The target is Toxin 50, from the Terrabacteria group.

Target sequence: MTTYPSHNKVNVGQQEKHIPGTNNYKNEIAKGKVKSIIKGDANDVQRLLDEKAGTGTMIGNNKERVNFGEVIGQYVDPNTGIATDTTVGIIHYGKNGAHIVPARPK

Starting nanobody, numbered sequentially along the chain: QVQLVESGGGLVQAGGSLRLSCAASGITFRYFDMAWYRQDPGKQRALVARIKTDGSTNYDDSVKGRFTISRDNAKNTVHLQMNSLKPEDTAVYYCNANIEDYGLDYWGQGTQVTVSS

This is the structural model for those sequences.
């Protein structure tokens, strides 16, 4: 099984860790984690993947940094907790699908 | 500015013990998974032990039962207790701080551990 972007299905469970209001997000926050926040839901993420996966810069063997050209959510700075709108995200590729984590603008 | 500063390395005889310490500054420590890696000449750094933000740990098989990783969120430190040391444990040991979601990795400059027979 390949982790490459030719099959850009959203891993909904992983993605929901970054979508406020979901149980997965609430569980991550309850564990004391810092999480950047996706604007919208898993369907919005699926569209972003369909449009832009493979157009960015690979980081290591399973992540891709992409400028999506639209605000995709908020980067939450892990040192300050300050949330900032961003058009940039890191696509995490896995065996059961991909998810997007909003990243530091610019 | 992020800094990870290792200490506690040195020369020790086989069968002995060392305790490595890593002091972190410039990060909100409780958000980071912390780890110790080792590097042998000409090789990539290899994971020795990791302690996650929830306190769970994992170890390389070669050190299980001999090494213990721990963290102190109040002091912003991570430690590696190294017992029953063997000559093959000789390496430079690096402290690492990581948030996987962010693709963030920070590294210390390393501390030499030398185990003589």
């Amino acid at each position: 099984m390949t982790t490459y972007p030719s099959h850009n299905k959203v891993n909904v469970g992983q993605q929901e860790k970054h979508i406020p209001g979901t149980n997965n997000y609430k569980n991550e926050i309850a564990k004391g984690k810092v999480k950047s926040i996706i604007k919208g839901d898993a369907n919005d993420v699926q569209r972003l993947l369909d449009e832009k996966a493979g157009t960015g810069t690979m980081i290591g063997n399973n992540k891709e940094r992409v400028n999506f050209g639209e605000v995709i959510g908020q980067y939450v700075d892990p040192n300050t907790g300050i949330a900032t709108d961003t058009t940039v995200g890191i696509i995490h590729y896995g065996k059961n699908g991909a998810h997007i984590v909003p990243a530091r603008p610019k | 500015q992020v800094q990870l500063v290792e200490s506690g390395g040195g020369l020790v005889q086989a069968g002995g013990s060392l305790r490595l310490s890593c002091a972190a500054s410039g990060i909100t420590f409780r958000y980071f998974d912390m780890a110790w890696y080792r590097q042998d000449p000409g090789k990539q750094r290899a994971l020795v032990a990791r302690i996650k933000t929830d306190g769970s740990t994992n170890y390389d098989d070669s050190v299980k039962g001999r090494f213990t990783i721990s963290r102190d969120n109040a002091k912003n430190t991570v430690h590696l207790q190294m017992n029953s040391l063997k000559p093959e444990d000789t390496a430079v040991y690096y402290c690492n701080a990581n948030i996987e979601d962010y693709g963030l990795d920070y590294w210390g400059q390393g501390t030499q551990v030398t185990v003589s027979s």

All structures and binding effects described here are computed predictions, not measurements.

## Round 1: G26F/Y102H

The binder's Gly26, in CDR1, only grazes target Asn79. Its Tyr102, in CDR3, lies against target Tyr75, Val76 and Pro78, and hydrogen-bonds to Ser36 and the Val76 backbone.

With G26F/Y102H, the design ranks lower than the start, and no reliable pose emerges. Histidine may be too short to cover the tyrosine's site, though either mutation could be responsible.

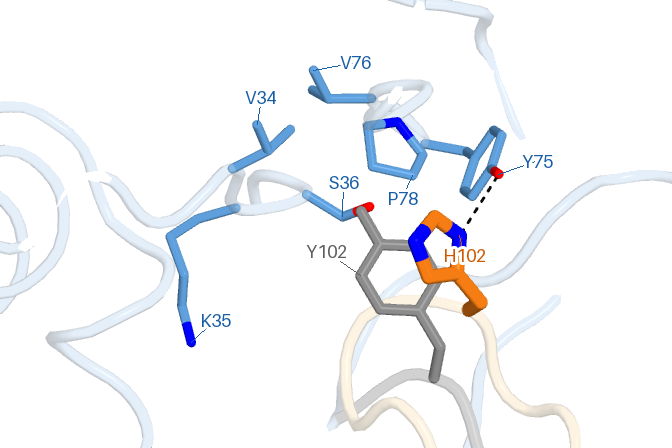
Y102H near target Ser36, Tyr75, Val76 and Pro78, with the old side chain gray, the new one orange and the target's residues blue. Dashes in these pictures mark polar contacts in a single prediction; the text follows the consensus of the predictions, so the two can differ.

## Round 2: T28I/Y31S

In CDR1, Thr28 hydrogen-bonds to target Pro78 and Asn79, while Tyr31 rests on target Val34 and Pro78. Predicted affinity increases sharply with T28I/Y31S, which becomes the running best.

Ile28 nestles against target Val34, Pro78, Asn79 and Thr80, with a backbone-to-backbone hydrogen bond to Pro78. Ser31 bonds to the Val34 backbone, and the binder's Phe32 now reaches Pro78. Isoleucine probably suits the nonpolar valine and proline, while serine may let the loop sit closer, but their contributions can't be separated.

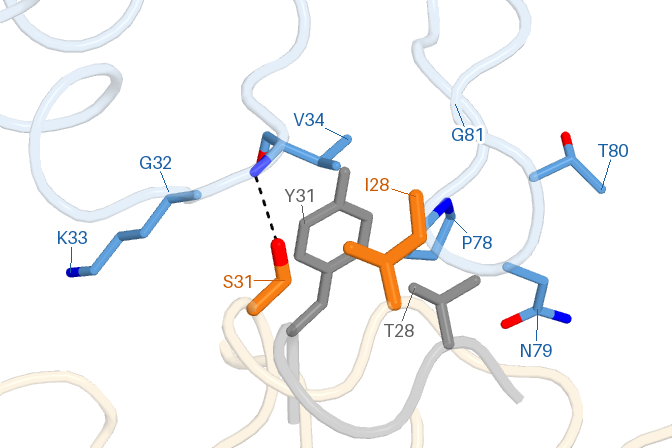
T28I/Y31S beside target Val34, Pro78, Asn79 and Thr80.

## Round 3: I27N/S31P

I27N/S31P replaces Ile27, which brushes target Pro78 and Asn79, and Ser31, which bonds to the target's Val34 backbone. Computed binding goes down steeply.

The variant can't be placed with confidence. Proline lacks serine's hydroxyl and restricts the backbone, while asparagine makes a hydrophobic position polar, so either could unsettle CDR1.

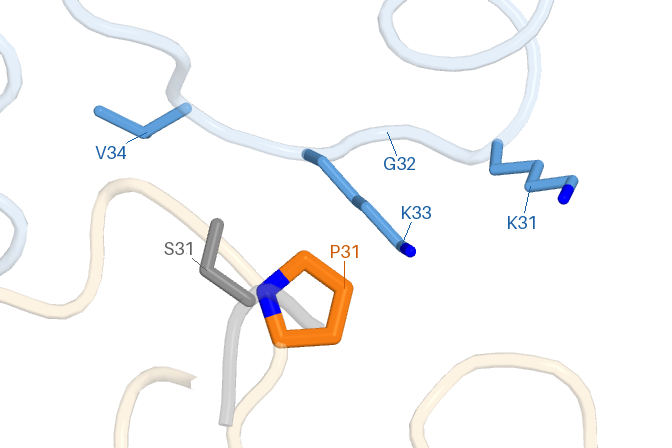
S31P laid onto the earlier design's pose, near target Gly32, Lys33 and Val34.

## Round 4: G103S

Gly103 in CDR3 makes only glancing contact with target Lys63. G103S is expected to help, and it joins the running best.

Ser103 merely skims target Ile59 and Lys63, so the contacts don't explain the gain. Serine is less flexible than glycine and may steady the loop.

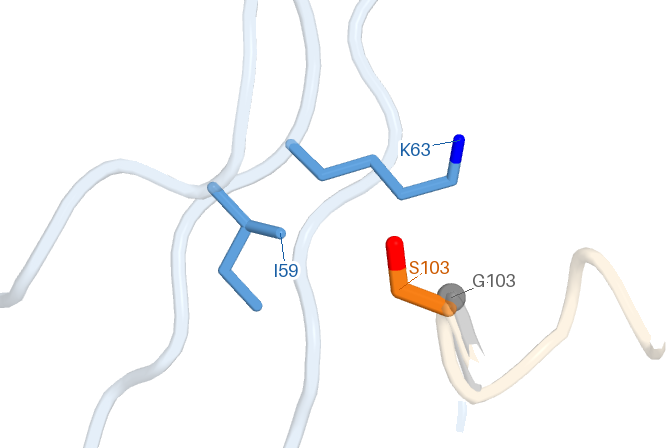
G103S beside target Ile59 and Lys63.

## Round 5: R30Y/Y102W

The binder's Arg30 leans on target Gly32. Its Tyr102 touches target Ser36, Tyr75, Pro78, Val101 and Ala103, with hydrogen bonds to Ser36 and the Val76 backbone. R30Y/Y102W ranks about the same, and the running best stands.

The pose changes, however. Tyr30 has no lasting contact, and Trp102 sits on target Ile59, Lys63, Ile90 and His92. The larger ring may trade one partly hydrophobic surface for another at no net gain.

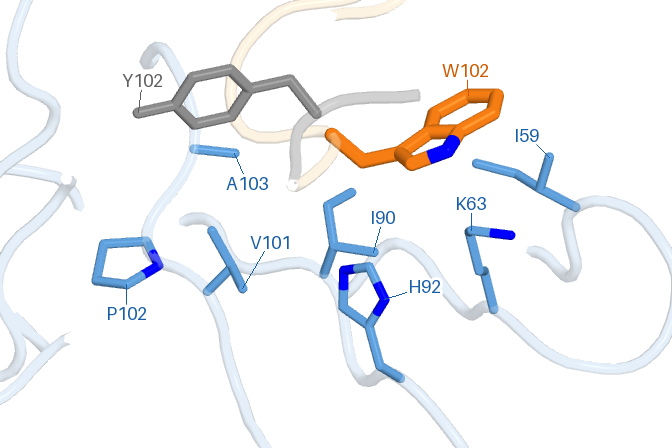
Y102W with target Ile59, Lys63, Ile90 and His92.

## Round 6: D101E/S103K

The binder's Asp101 forms a salt bridge with target Lys35, bonds through its backbone to His92 and touches target Val101. Ser103 skims target Ile59 and Lys63. D101E/S103K is predicted to be very harmful.

There is no dependable pose to inspect. Glutamate keeps the negative charge, whereas lysine brings a positive one near target Lys63. Repulsion there is plausible, although this pair doesn't isolate it.

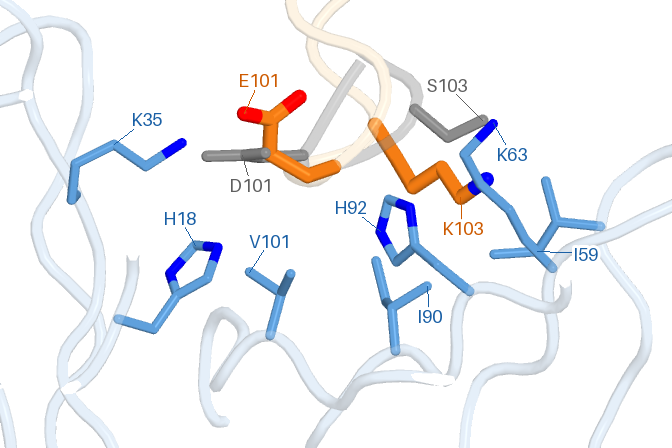
D101E/S103K laid onto the earlier design's pose, near target Lys35, Ile59, Lys63 and His92.

## Round 7: F32V

F32V shortens the binder's Phe32, which lies against target Pro78. The design ranks far lower.

Val32 makes no stable contact with the target. CDR3 suffers too, as Tyr102 leaves target Ala103 and Tyr106 loses a hydrogen bond to target Asn79. Aromatic rings stack well on proline, and this one probably also helps position the neighboring loop.

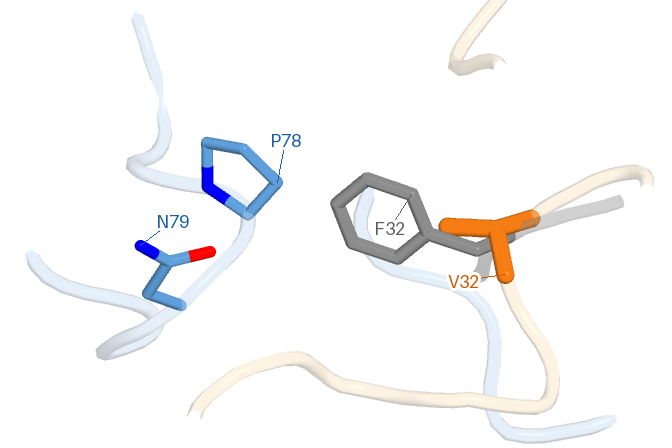
F32V beside target Pro78 and Asn79.

## Round 8: R30K/S31Y

R30K/S31Y changes Arg30, which touches target Gly32, and puts the original tyrosine in place of Ser31, the partner of the target's Val34 backbone. Predicted affinity decreases.

Lys30 finds no steady partner. Tyr31 covers target Gly32, Val34 and Pro78 but lacks serine's hydrogen bond, and the binder's Ile28 loses its Val34 contact and its backbone bond to Pro78. The ring may crowd CDR1, though losing arginine could also matter.

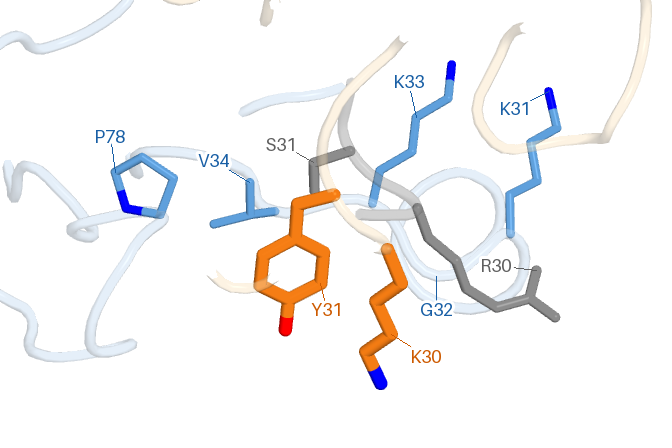
R30K/S31Y with target Gly32, Val34 and Pro78.

## Round 9: D101Q/Y102F

D101Q/Y102F removes the charge of Asp101, which pairs with target Lys35, and the hydroxyl of Tyr102, which hydrogen-bonds to target Ser36 and Val76. The pair is expected to hurt badly.

No trustworthy pose results. Both side chains stay close to their old size, which suggests that the polar chemistry at one or both positions matters.

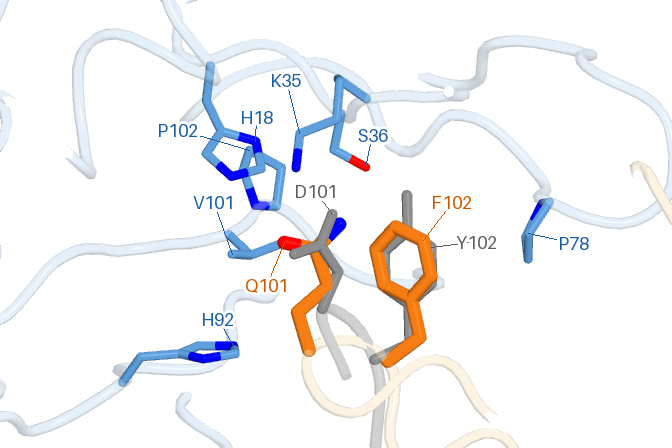
D101Q/Y102F laid onto the earlier design's pose, near target Lys35, Ser36, Pro78 and His92.

## Round 10: I99F/D101E

In CDR3, Ile99 rests on target Pro78, and Asp101 engages target Lys35, His92 and Val101. Computed binding goes up with I99F/D101E, and both mutations enter the running best.

Phe99 spans target Val34 and Pro78. Glu101 keeps aspartate's contacts, lies against His92 and adds a hydrogen bond to target His18. Elsewhere, Ser31 gains a bond to the target's Gly32 backbone, while Thr53 and Tyr102 lose theirs to target Lys33 and Ser36.

A broader ring and a longer acid may each fill the site better. Since glutamate is tolerated here, S103K looks the likelier cause of the drop in round 6.

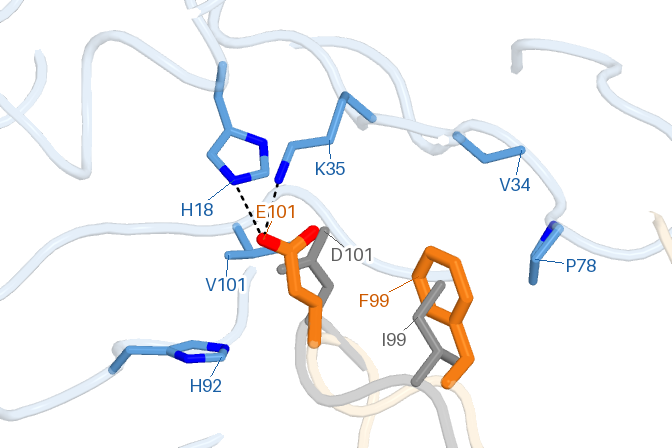
I99F/D101E with target His18, Val34, Lys35, Pro78 and His92.

## Round 11: Y102N/L104V

The binder's Tyr102 sits among target Ser36, Tyr75, Pro78 and Val101 and bonds to the Val76 backbone, while its Leu104 just brushes Pro78. Y102N/L104V ranks much lower.

Asn102 only grazes target Tyr75 and Ile90, Val104 has no lasting contact, and the binder's Glu100 loses its salt bridge to target Lys63. The likeliest reading is that a small polar group can't replace the ring's surface, though L104V may contribute.

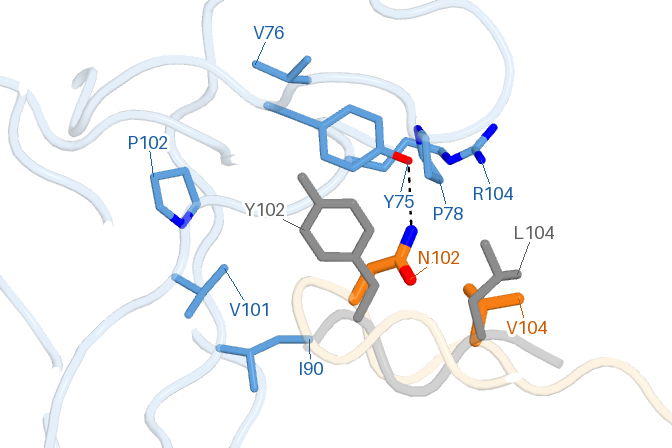
Y102N/L104V near target Tyr75, Val76, Pro78 and Ile90.

## Round 12: S31G/F32P

The binder's Ser31 bonds to the backbone of target Gly32 and Val34, and its Phe32 covers target Pro78. Predicted affinity decreases sharply with S31G/F32P.

Neither new residue holds onto the target, and Ile28, Phe99 and Glu101 in the binder each lose a contact. Besides removing a hydroxyl and an aromatic ring, the glycine-proline pair probably reshapes CDR1.

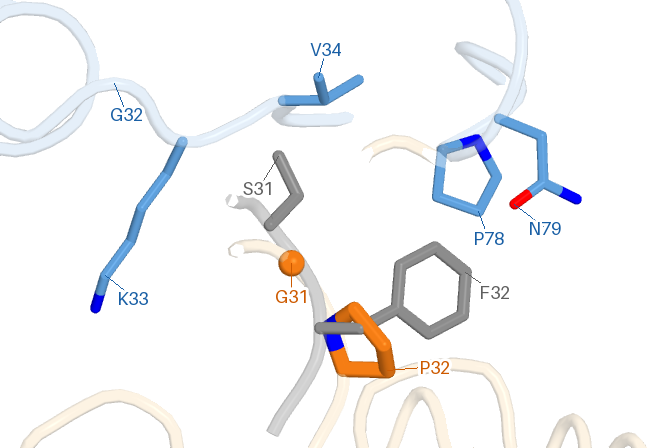
S31G/F32P beside target Gly32, Val34 and Pro78.

## Round 13: I27L

Ile27 sits at the edge of the binder's footprint, faintly touching target Pro78 and Asn79. I27L is predicted to be harmless but brings no clear gain, so isoleucine stays.

Leu27 settles against Asn79, while Ser31 loses its bond to target Gly32. These changes may cancel, and a similar hydrophobic side chain seems to serve equally well.

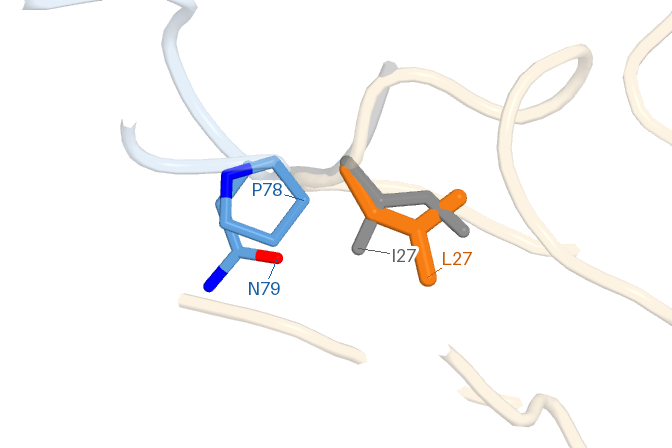
I27L next to target Pro78 and Asn79.

## Round 14: E101V

The binder's Glu101 pairs with target Lys35, hydrogen-bonds to His18 and His92, and touches target Val101. With E101V, computed binding goes down a long way.

The new valine still contacts target His92 and Val101, but the salt bridge and both hydrogen bonds vanish, and the binder's Tyr102 switches partners. This single mutation suggests that the lysine and histidines here favor an acid over nonpolar contact alone.

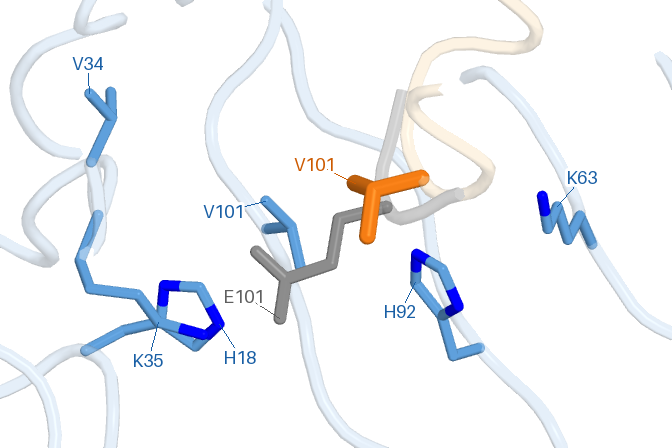
E101V among target His18, Lys35, His92 and Val101.

## Round 15: I27T

I27T puts a smaller, polar residue in place of the binder's Ile27, which skims target Pro78 and Asn79. It is expected to hurt considerably.

Thr27 gains a hydrogen bond to the Asn79 backbone, but Ile28 and Ser31 lose theirs to the target's backbone. Given that leucine is tolerated, a hydrophobic residue here may brace CDR1 so that its neighbors line up with the target.

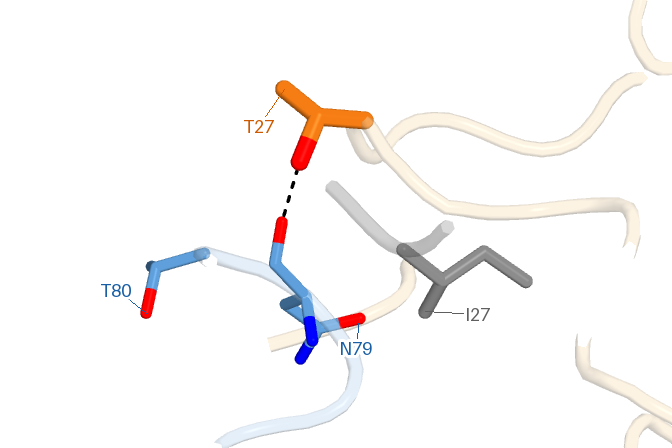
I27T near target Asn79 and Thr80, with the old binder laid onto the new pose.

## Round 16: S31K/F99W

S31K/F99W enlarges Ser31, which bonds to target Gly32 and Val34, and Phe99, which lies across target Val34 and Pro78. The combination is predicted to be very harmful and is not kept.

No convincing pose emerges. Both side chains may be too bulky for the space around Val34, and the new lysine could also be repelled by target Lys33 and Lys35.

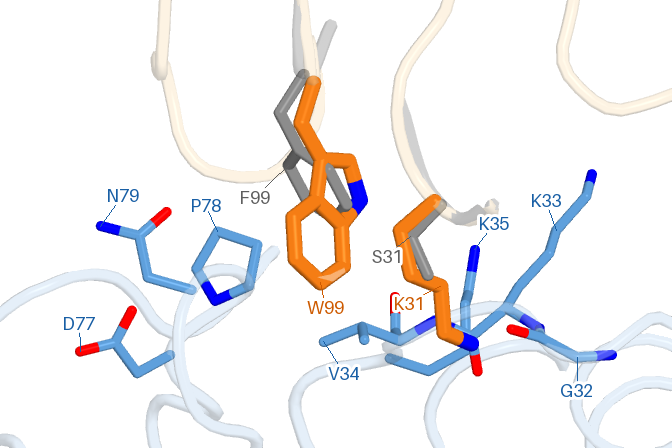
S31K/F99W laid onto the earlier design's pose, near target Lys33, Val34, Lys35 and Pro78.

## What the predictions favor

The best design comes from round 10. It carries T28I/Y31S/I99F/D101E/G103S, ranks far higher than the start and has a confidently predicted interface.

Final sequence: QVQLVESGGGLVQAGGSLRLSCAASGIIFRSFDMAWYRQDPGKQRALVARIKTDGSTNYDDSVKGRFTISRDNAKNTVHLQMNSLKPEDTAVYYCNANFEEYSLDYWGQGTQVTVSS

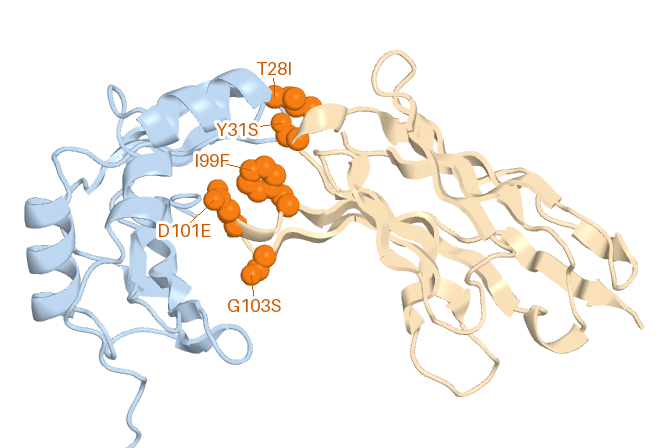
The whole final complex, with the target pale blue, the binder pale orange and side chains that differ from the start as orange spheres.

The predictions favor a binder that surrounds target Pro78 with hydrophobic and aromatic side chains: Ile28, Phe32, Phe99 and Tyr102. Ile28 and Phe99 also cover target Val34, where a small hydrogen-bonding residue, Ser31, meets the target's backbone. Tyr102 adds a bond to the backbone of target Val76, and Tyr106 one to target Asn79.

The target's lysines favor acids in CDR3, with Glu100 facing Lys63 and Glu101 reaching Lys35 and His18. At the binder's margins, the predictions prefer isoleucine or leucine at 27 and serine at 103, perhaps for loop support.

The clearest changes to avoid in the binder are shrinking Phe32, replacing the acid at 101 with a nonpolar residue and making position 27 polar. Paired mutations also argue, less directly, against bulky residues, glycine or proline at 31, smaller replacements for Tyr102 and a positive charge at 103.